Redesigning a nanobody against a thioredoxin

The target was a thiol reductase thioredoxin from unclassified Halobacteriales: MTVTLKDFYADWCGPCKTQDPILEDLSEEWTDVEFEKVNVDEQQDVANEYQVRSLPTLVVENDDGIVERFVGVTQAEDIEAAFEKAGA

The starting binder was a 119-residue nanobody: DVQLVESGGGLVQAGGSLRLSCAASGFTFSDYVMYWGRQAPGKGREWVSGITSKGDLTAYASSVKGRFTISRDNAKNTLYLQMNNLKPEDTALYYCARDDNGSFGFEYWGQGTQVTVSS

A model of the two together, with the target as the first chain:
Amino acid sequence: MTVTLKDFYADWCGPCKTQDPILEDLSEEWTDVEFEKVNVDEQQDVANEYQVRSLPTLVVENDDGIVERFVGVTQAEDIEAAFEKAGA
Amino acid sequence: DVQLVESGGGLVQAGGSLRLSCAASGFTFSDYVMYWGRQAPGKGREWVSGITSKGDLTAYASSVKGRFTISRDNAKNTLYLQMNNLKPEDTALYYCARDDNGSFGFEYWGQGTQVTVSS
Repeated sequence: MTVTLKDFYADWCGPCKTQDPILEDLSEEWTDVEFEKVNVDEQQDVANEYQVRSLPTLVVENDDGIVERFVGVTQAEDIEAAFEKAGA
Repeated sequence: DVQLVESGGGLVQAGGSLRLSCAASGFTFSDYVMYWGRQAPGKGREWVSGITSKGDLTAYASSVKGRFTISRDNAKNTLYLQMNNLKPEDTALYYCARDDNGSFGFEYWGQGTQVTVSS
């Protein structure tokens, strides 16, 4: 089961910068999770596919689909729970 | 000449609401990401909320998410901030700014509009 976190962000998004160090720390701990950054200004099709309307948005998904979606700055504890739910 | 003129501030009791406006001129408003910032006395500037040129994506600082709503009317060249459930810690000078391709190469916050929230 491949677990992926998609991080939807933009360079103009102030709170996205607050989210970044939280995700960096998680990526060092959860090495079996794929961390994918999606710049919504460069990959509008992906943002539309996931119906992203606010930033930051985190999507945790596995081979079966979307497991959890977070809108706004999200703390590591909630993200880790989603990783476990997805099978990481 | 880029001009951004903020209005709609005032004195309001905690729990109240205000709607800020930012009238833009001197550039093609609909081409730019816009944002609101604020500065409380004795503190640095805080990024509050931003919105894409088409208005299809927004972002909010954690301190205001769920209470503030950014919007724009590109036909009127106007940016808005609806502020609900105001708290004393929201007291600040509020200013709007134009984002220049994420680089912040140009930032303008003229005189701003004062919001004061009493307990």

The site spanned the target's Trp12, Cys13, Gly14 and Pro15 and neighboring loops. The nanobody's CDR2 ran alongside target residues Val52 to Leu55, while its framework residues Trp47 and Lys65 reached the target near Pro15 and Val71, respectively. Numbering is sequential along each chain and follows no antibody scheme. All structures and binding effects here were computed, and none was tested experimentally.

Each round was compared with the reference, the best design up to that point. The first made the replacement D56N in CDR2, where Asp56 only grazed the target's Arg53. It was computed to be favorable and was kept. Asn56 stayed just as peripheral, so the contacts did not explain the gain.

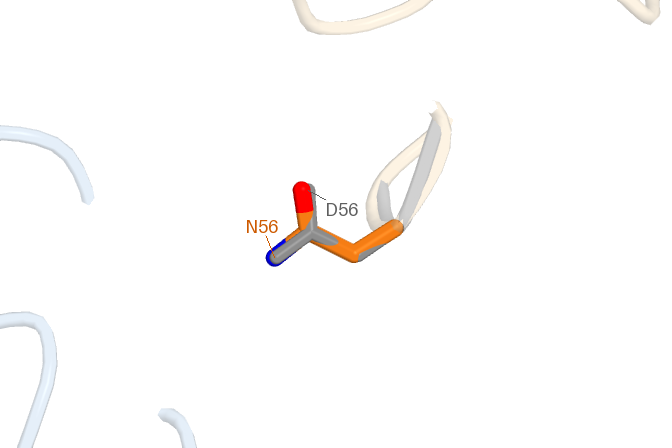
D56N, with the old side chain gray and the new one orange; target residues, blue in close-ups, are too distant to appear. Here and below, any dashes link polar atoms that lie close in one sampled model; the text counts only contacts that most of the models share.

Round 2 combined T52D/T58F. Binder Thr52 rested on target Trp12, while the backbone of Thr58 hydrogen-bonded to target Arg53, Ser54 and Leu55. The variant was predicted to bind more tightly and became the reference. Phe58 kept the backbone bonds to Arg53 and Leu55, lost the one to Ser54, and lay against Arg53. Asp52 hardly reached Trp12, but binder Leu57 and Ala59 gained contact with target Trp12 and Pro15, respectively. The added packing may have helped, though neither replacement could be credited alone.

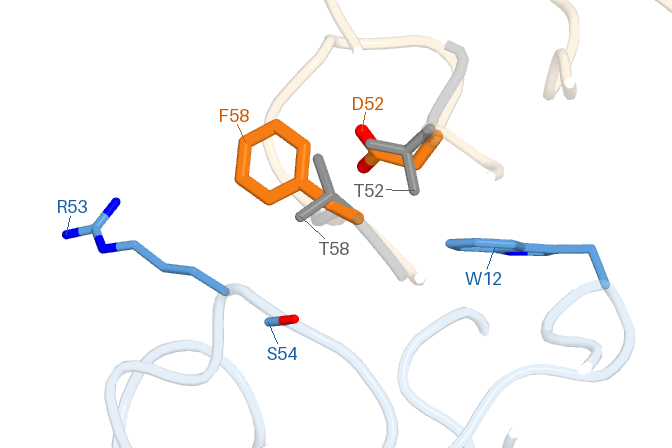
T52D/T58F with target Trp12, Arg53 and Ser54.

Round 3 tried F58L, exchanging the ring beside target Arg53 for a branched aliphatic group. This was computed to be strongly unfavorable, and no reliable binding arrangement emerged. Leucine's shape may have fitted poorly, since threonine had held this position without a ring.

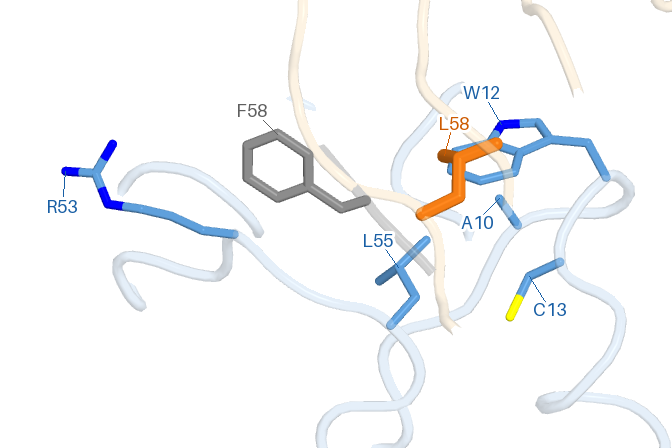
F58L laid onto the earlier pose, with target Trp12, Arg53 and Leu55.

In round 4, L57F changed a binder leucine that sat among target Trp12, Val40, Val52 and Arg53. The design was predicted to bind far more tightly and was carried forward. Phe57 retained those neighbors and also reached Gln44 and Ala47 on a target helix, suggesting that the ring filled a largely nonpolar pocket more completely. Binder Phe58 added contact with target Ser54, although binder Asp52 now lay near the like-charged target Asp41.

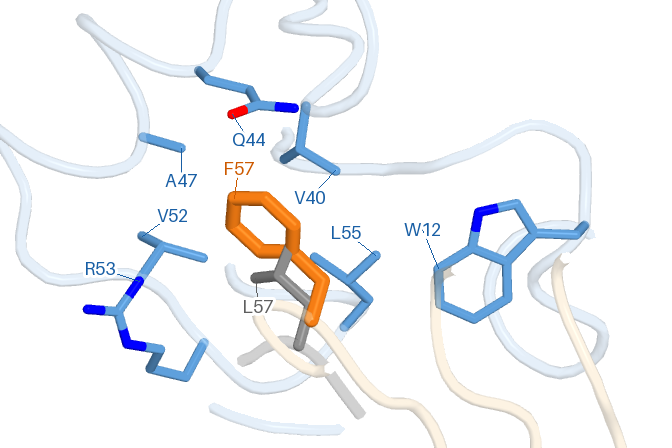
L57F among target Trp12, Val40, Gln44, Ala47, Val52 and Arg53.

Round 5, F57K, put lysine in place of that ring between target Trp12, Val40 and Arg53. Predicted binding was much weaker, and the complex could not be modeled with confidence. A flexible, positive side chain probably suited neither the nonpolar surfaces nor the nearby arginine.

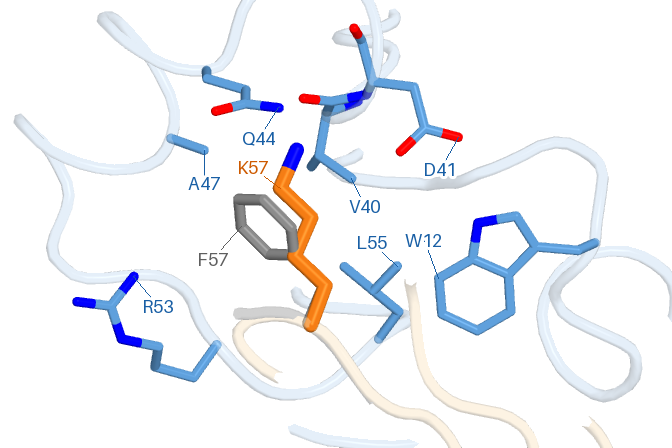
F57K laid onto the earlier pose, with target Trp12, Val40 and Arg53.

Round 6 paired G50P/F57Y. Binder Gly50 only skirted target Trp12, and Phe57 occupied the pocket. The pair was computed to be highly unfavorable, leaving the nanobody's placement uncertain. Proline might have distorted CDR2, or the tyrosine hydroxyl might have been costly to bury.

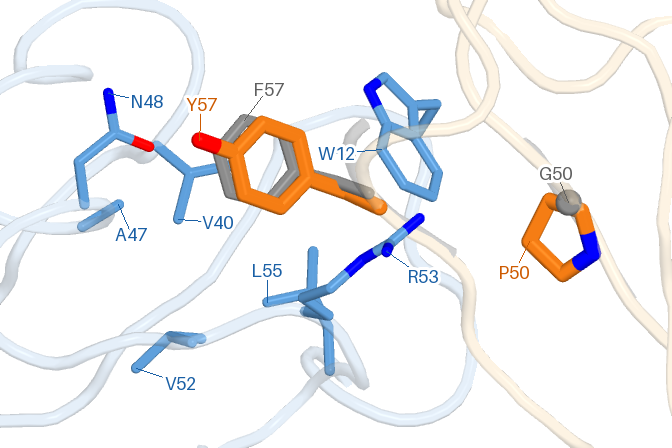
G50P/F57Y with target Trp12, Val40, Ala47 and Arg53.

V33L/I51F followed in round 7. Val33 in CDR1 leaned on target Trp12, which Ile51 in CDR2 scarcely met. The variant was predicted to bind far more weakly. It gave no dependable interface, so crowding by either larger side chain remained only a plausible explanation.

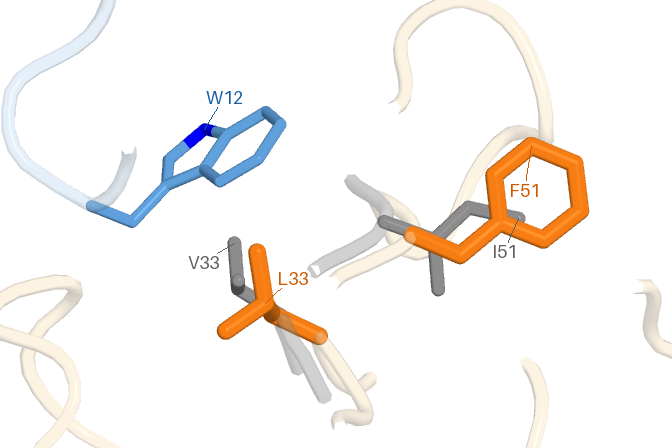
V33L/I51F beside target Trp12.

Round 8 tested G50T alone, adding a side chain to the binder glycine at the fringe of target Trp12. The computed effect was sharply unfavorable, with no well-defined complex. Despite making so little contact, glycine may have provided space or backbone freedom that threonine could not.

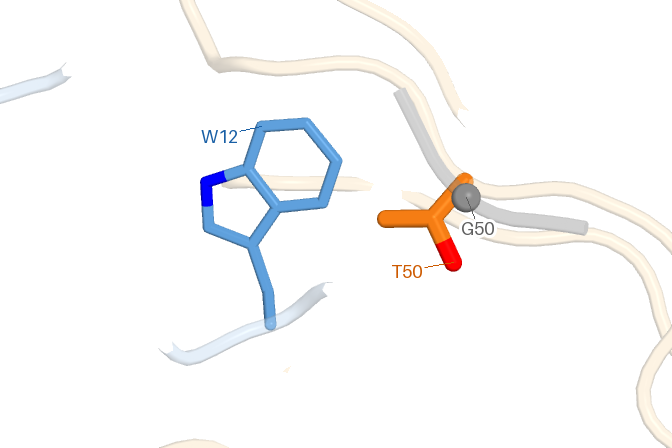
G50T beside target Trp12.

In round 9, F58Y added a hydroxyl to the binder ring lying against target Arg53 and Ser54. Predicted binding was about the same, and the reference kept Phe58. Tyr58 reproduced both the packing and the backbone hydrogen bonds, so the hydroxyl seemed to matter little.

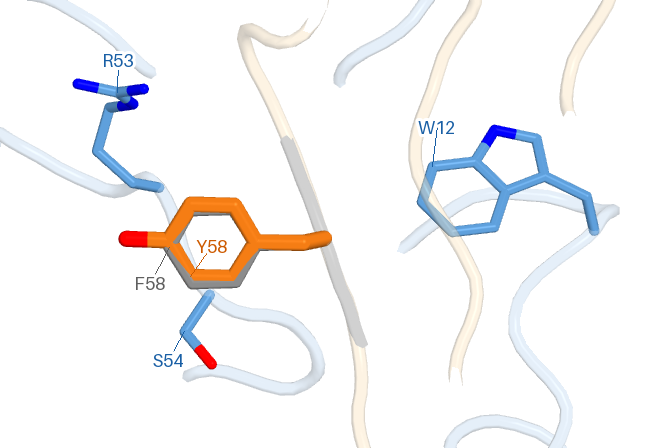
F58Y with target Trp12, Arg53 and Ser54.

Round 10 made F58P at the same position, whose backbone paired with target Arg53 and Leu55. This replacement was computed to be very unfavorable, and no convincing docked structure resulted. Proline lacks an amide hydrogen and restricts the backbone, which likely disrupted the pairing.

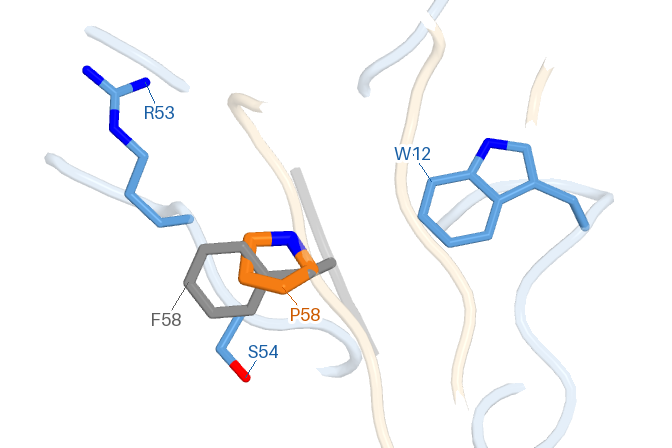
F58P laid onto the earlier pose, with target Trp12, Arg53 and Ser54.

Round 11, G50V/F57W, enlarged both the binder glycine near target Trp12 and the ring in the adjoining pocket. Much weaker binding was predicted, without a trustworthy orientation. Valine resembles the threonine tried at position 50 and might have sufficed to cause the loss, leaving tryptophan's own effect unknown.

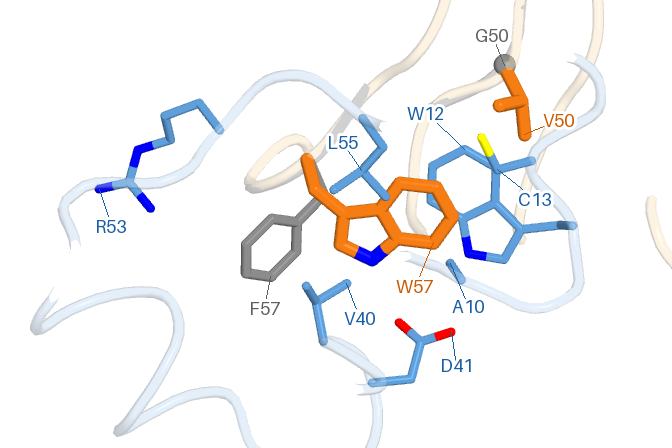
G50V/F57W laid onto the earlier pose, with target Trp12, Val40 and Arg53.

In round 12, V33T gave the binder valine touching target Trp12 a polar counterpart of similar shape. The change was computed to be neutral and was not adopted. Thr33 still met Trp12, now joined by binder Trp47, suggesting that size mattered more here than polarity.

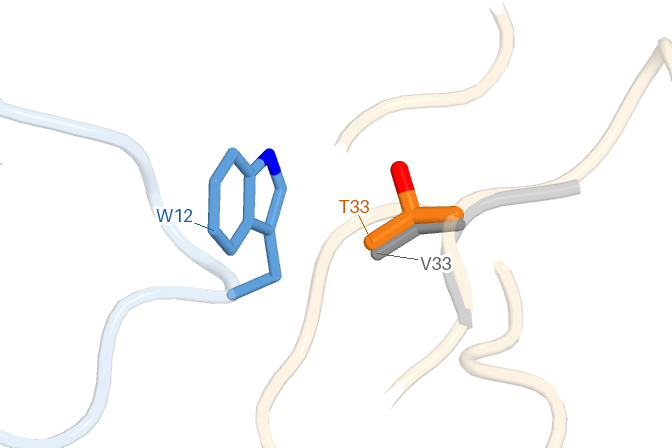
V33T next to target Trp12.

Round 13 moved to CDR3 with F104Y, where Phe104 rested against target Lys17. Predicted binding hardly changed, so the reference stood. Tyr104 had no consistent target contact, while binder Gly55 and Asn56 gained backbone hydrogen bonds to target Arg53, possibly offsetting that loss.

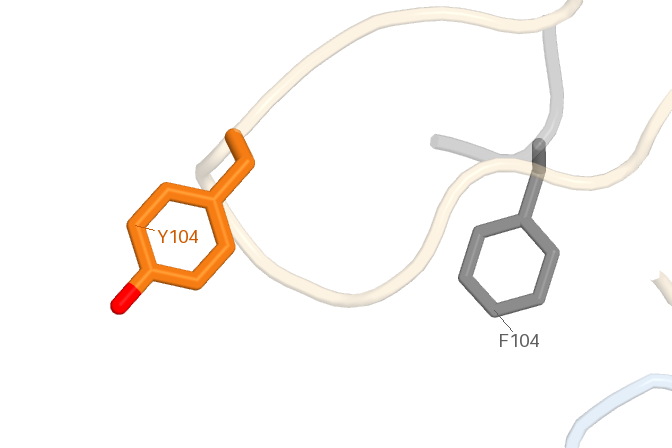
F104Y, with the old binder laid onto the new pose and no target residue close enough to draw.

Round 14, F58A, trimmed the binder ring on target Arg53 and Ser54 to a methyl group. The variant was predicted to bind more weakly. Ala58 preserved the backbone hydrogen bonds but lost the packing, the likely cost. Elsewhere, binder Phe57 gained target Leu55 and binder Trp47 lost target Gly14. Why alanine fared less badly than leucine was unclear.

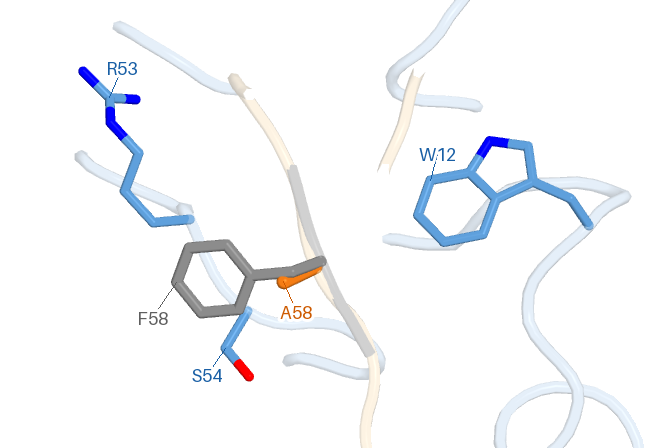
F58A with target Trp12, Arg53 and Ser54.

With N56E, round 15 placed a negative charge where binder Asn56 brushed target Gln44 and Arg53. Computed binding was essentially unchanged, and Asn56 stayed. Glu56 remained on the margin and formed no salt bridge with the arginine.

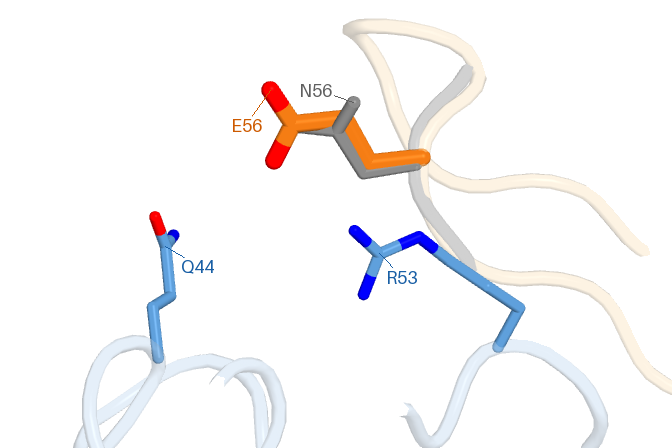
N56E near target Gln44 and Arg53.

Round 16 introduced V33W at the binder valine adjoining target Trp12. It was computed to be strongly unfavorable. Trp33 still touched Trp12, but binder Ala59 lost contact with target Pro15, so the bulky ring may have nudged the interface out of position.

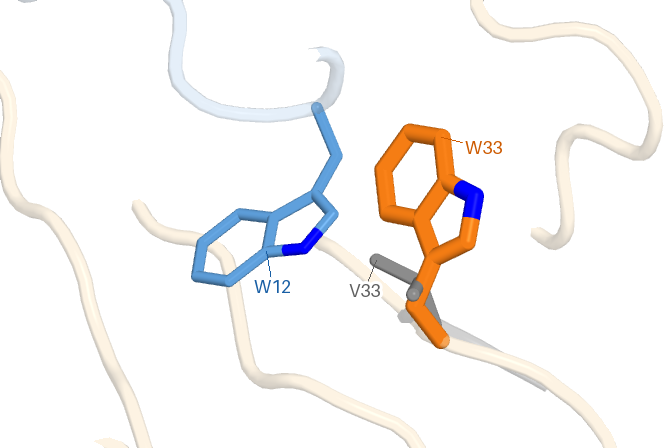
V33W next to target Trp12.

In round 17, A59M lengthened a binder side chain nestled against target Cys13, Pro15 and Leu55. Weaker binding was predicted. Met59 traded Leu55 for Trp12, and binder Lys65 came away from target Gly72, consistent with too little room for methionine.

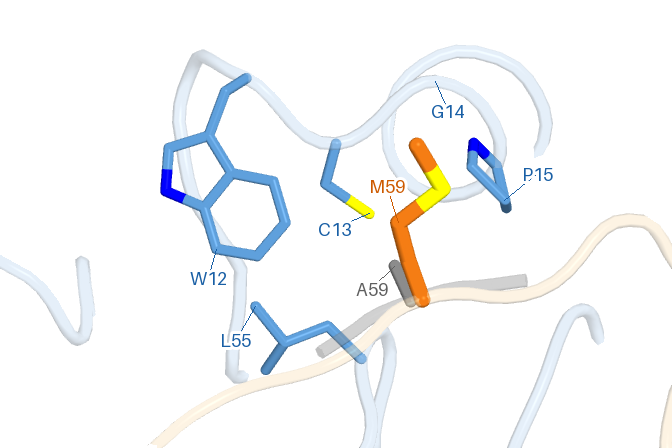
A59M among target Trp12, Cys13, Pro15 and Leu55.

Round 18 combined D52T/F57S. In the reference, binder Asp52 contacted target Trp12 near Asp41, and Phe57 filled the pocket. The variant was predicted to bind far more weakly and had no settled placement. Losing the ring probably outweighed any relief of charge repulsion, though the two replacements were not separated.

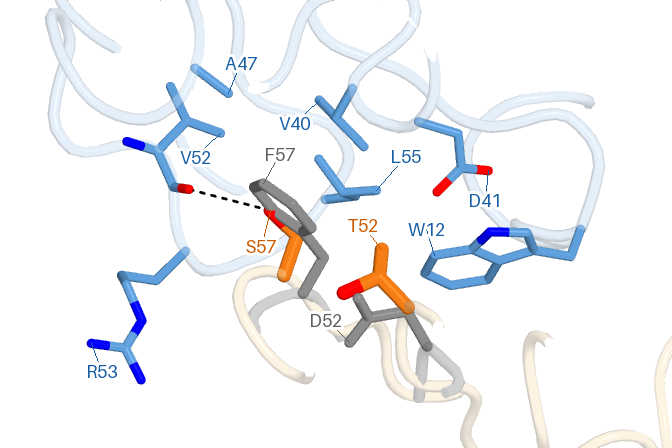
D52T/F57S with target Trp12, Val40, Asp41 and Arg53.

The best design overall came from round 4, carried T52D/D56N/L57F/T58F, and was predicted to bind far more tightly than the start, with a confidently modeled interface: DVQLVESGGGLVQAGGSLRLSCAASGFTFSDYVMYWGRQAPGKGREWVSGIDSKGNFFAYASSVKGRFTISRDNAKNTLYLQMNNLKPEDTALYYCARDDNGSFGFEYWGQGTQVTVSS

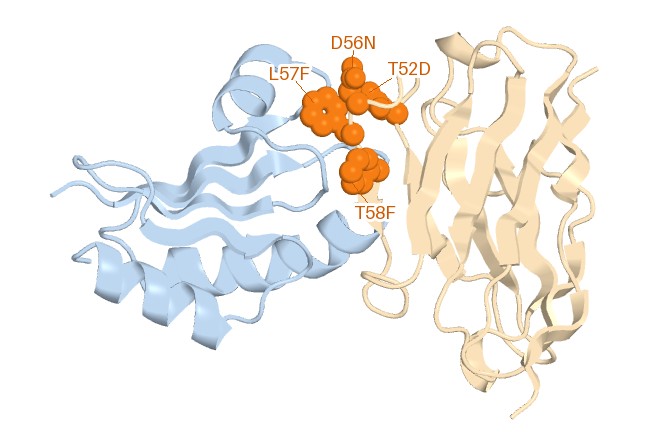
The final complex, with the target pale blue, the binder pale orange and side chains that differ from the start as orange spheres.

The predictions favored an interface carried by binder positions 57 to 59. Position 57 did best with phenylalanine in the pocket around target Trp12, Val40 and Ala47. Position 58 favored phenylalanine or tyrosine against target Arg53 and Ser54, with a backbone able to pair with Arg53 and Leu55. Nearby, small binder residues were preferred: alanine at 59, glycine at 50, and valine or threonine at 33. Positions 56 and 104 tolerated glutamate and tyrosine, respectively. The models argued against lysine at 57, against leucine, proline or alanine at 58, and against added bulk at 33, 50 or 59.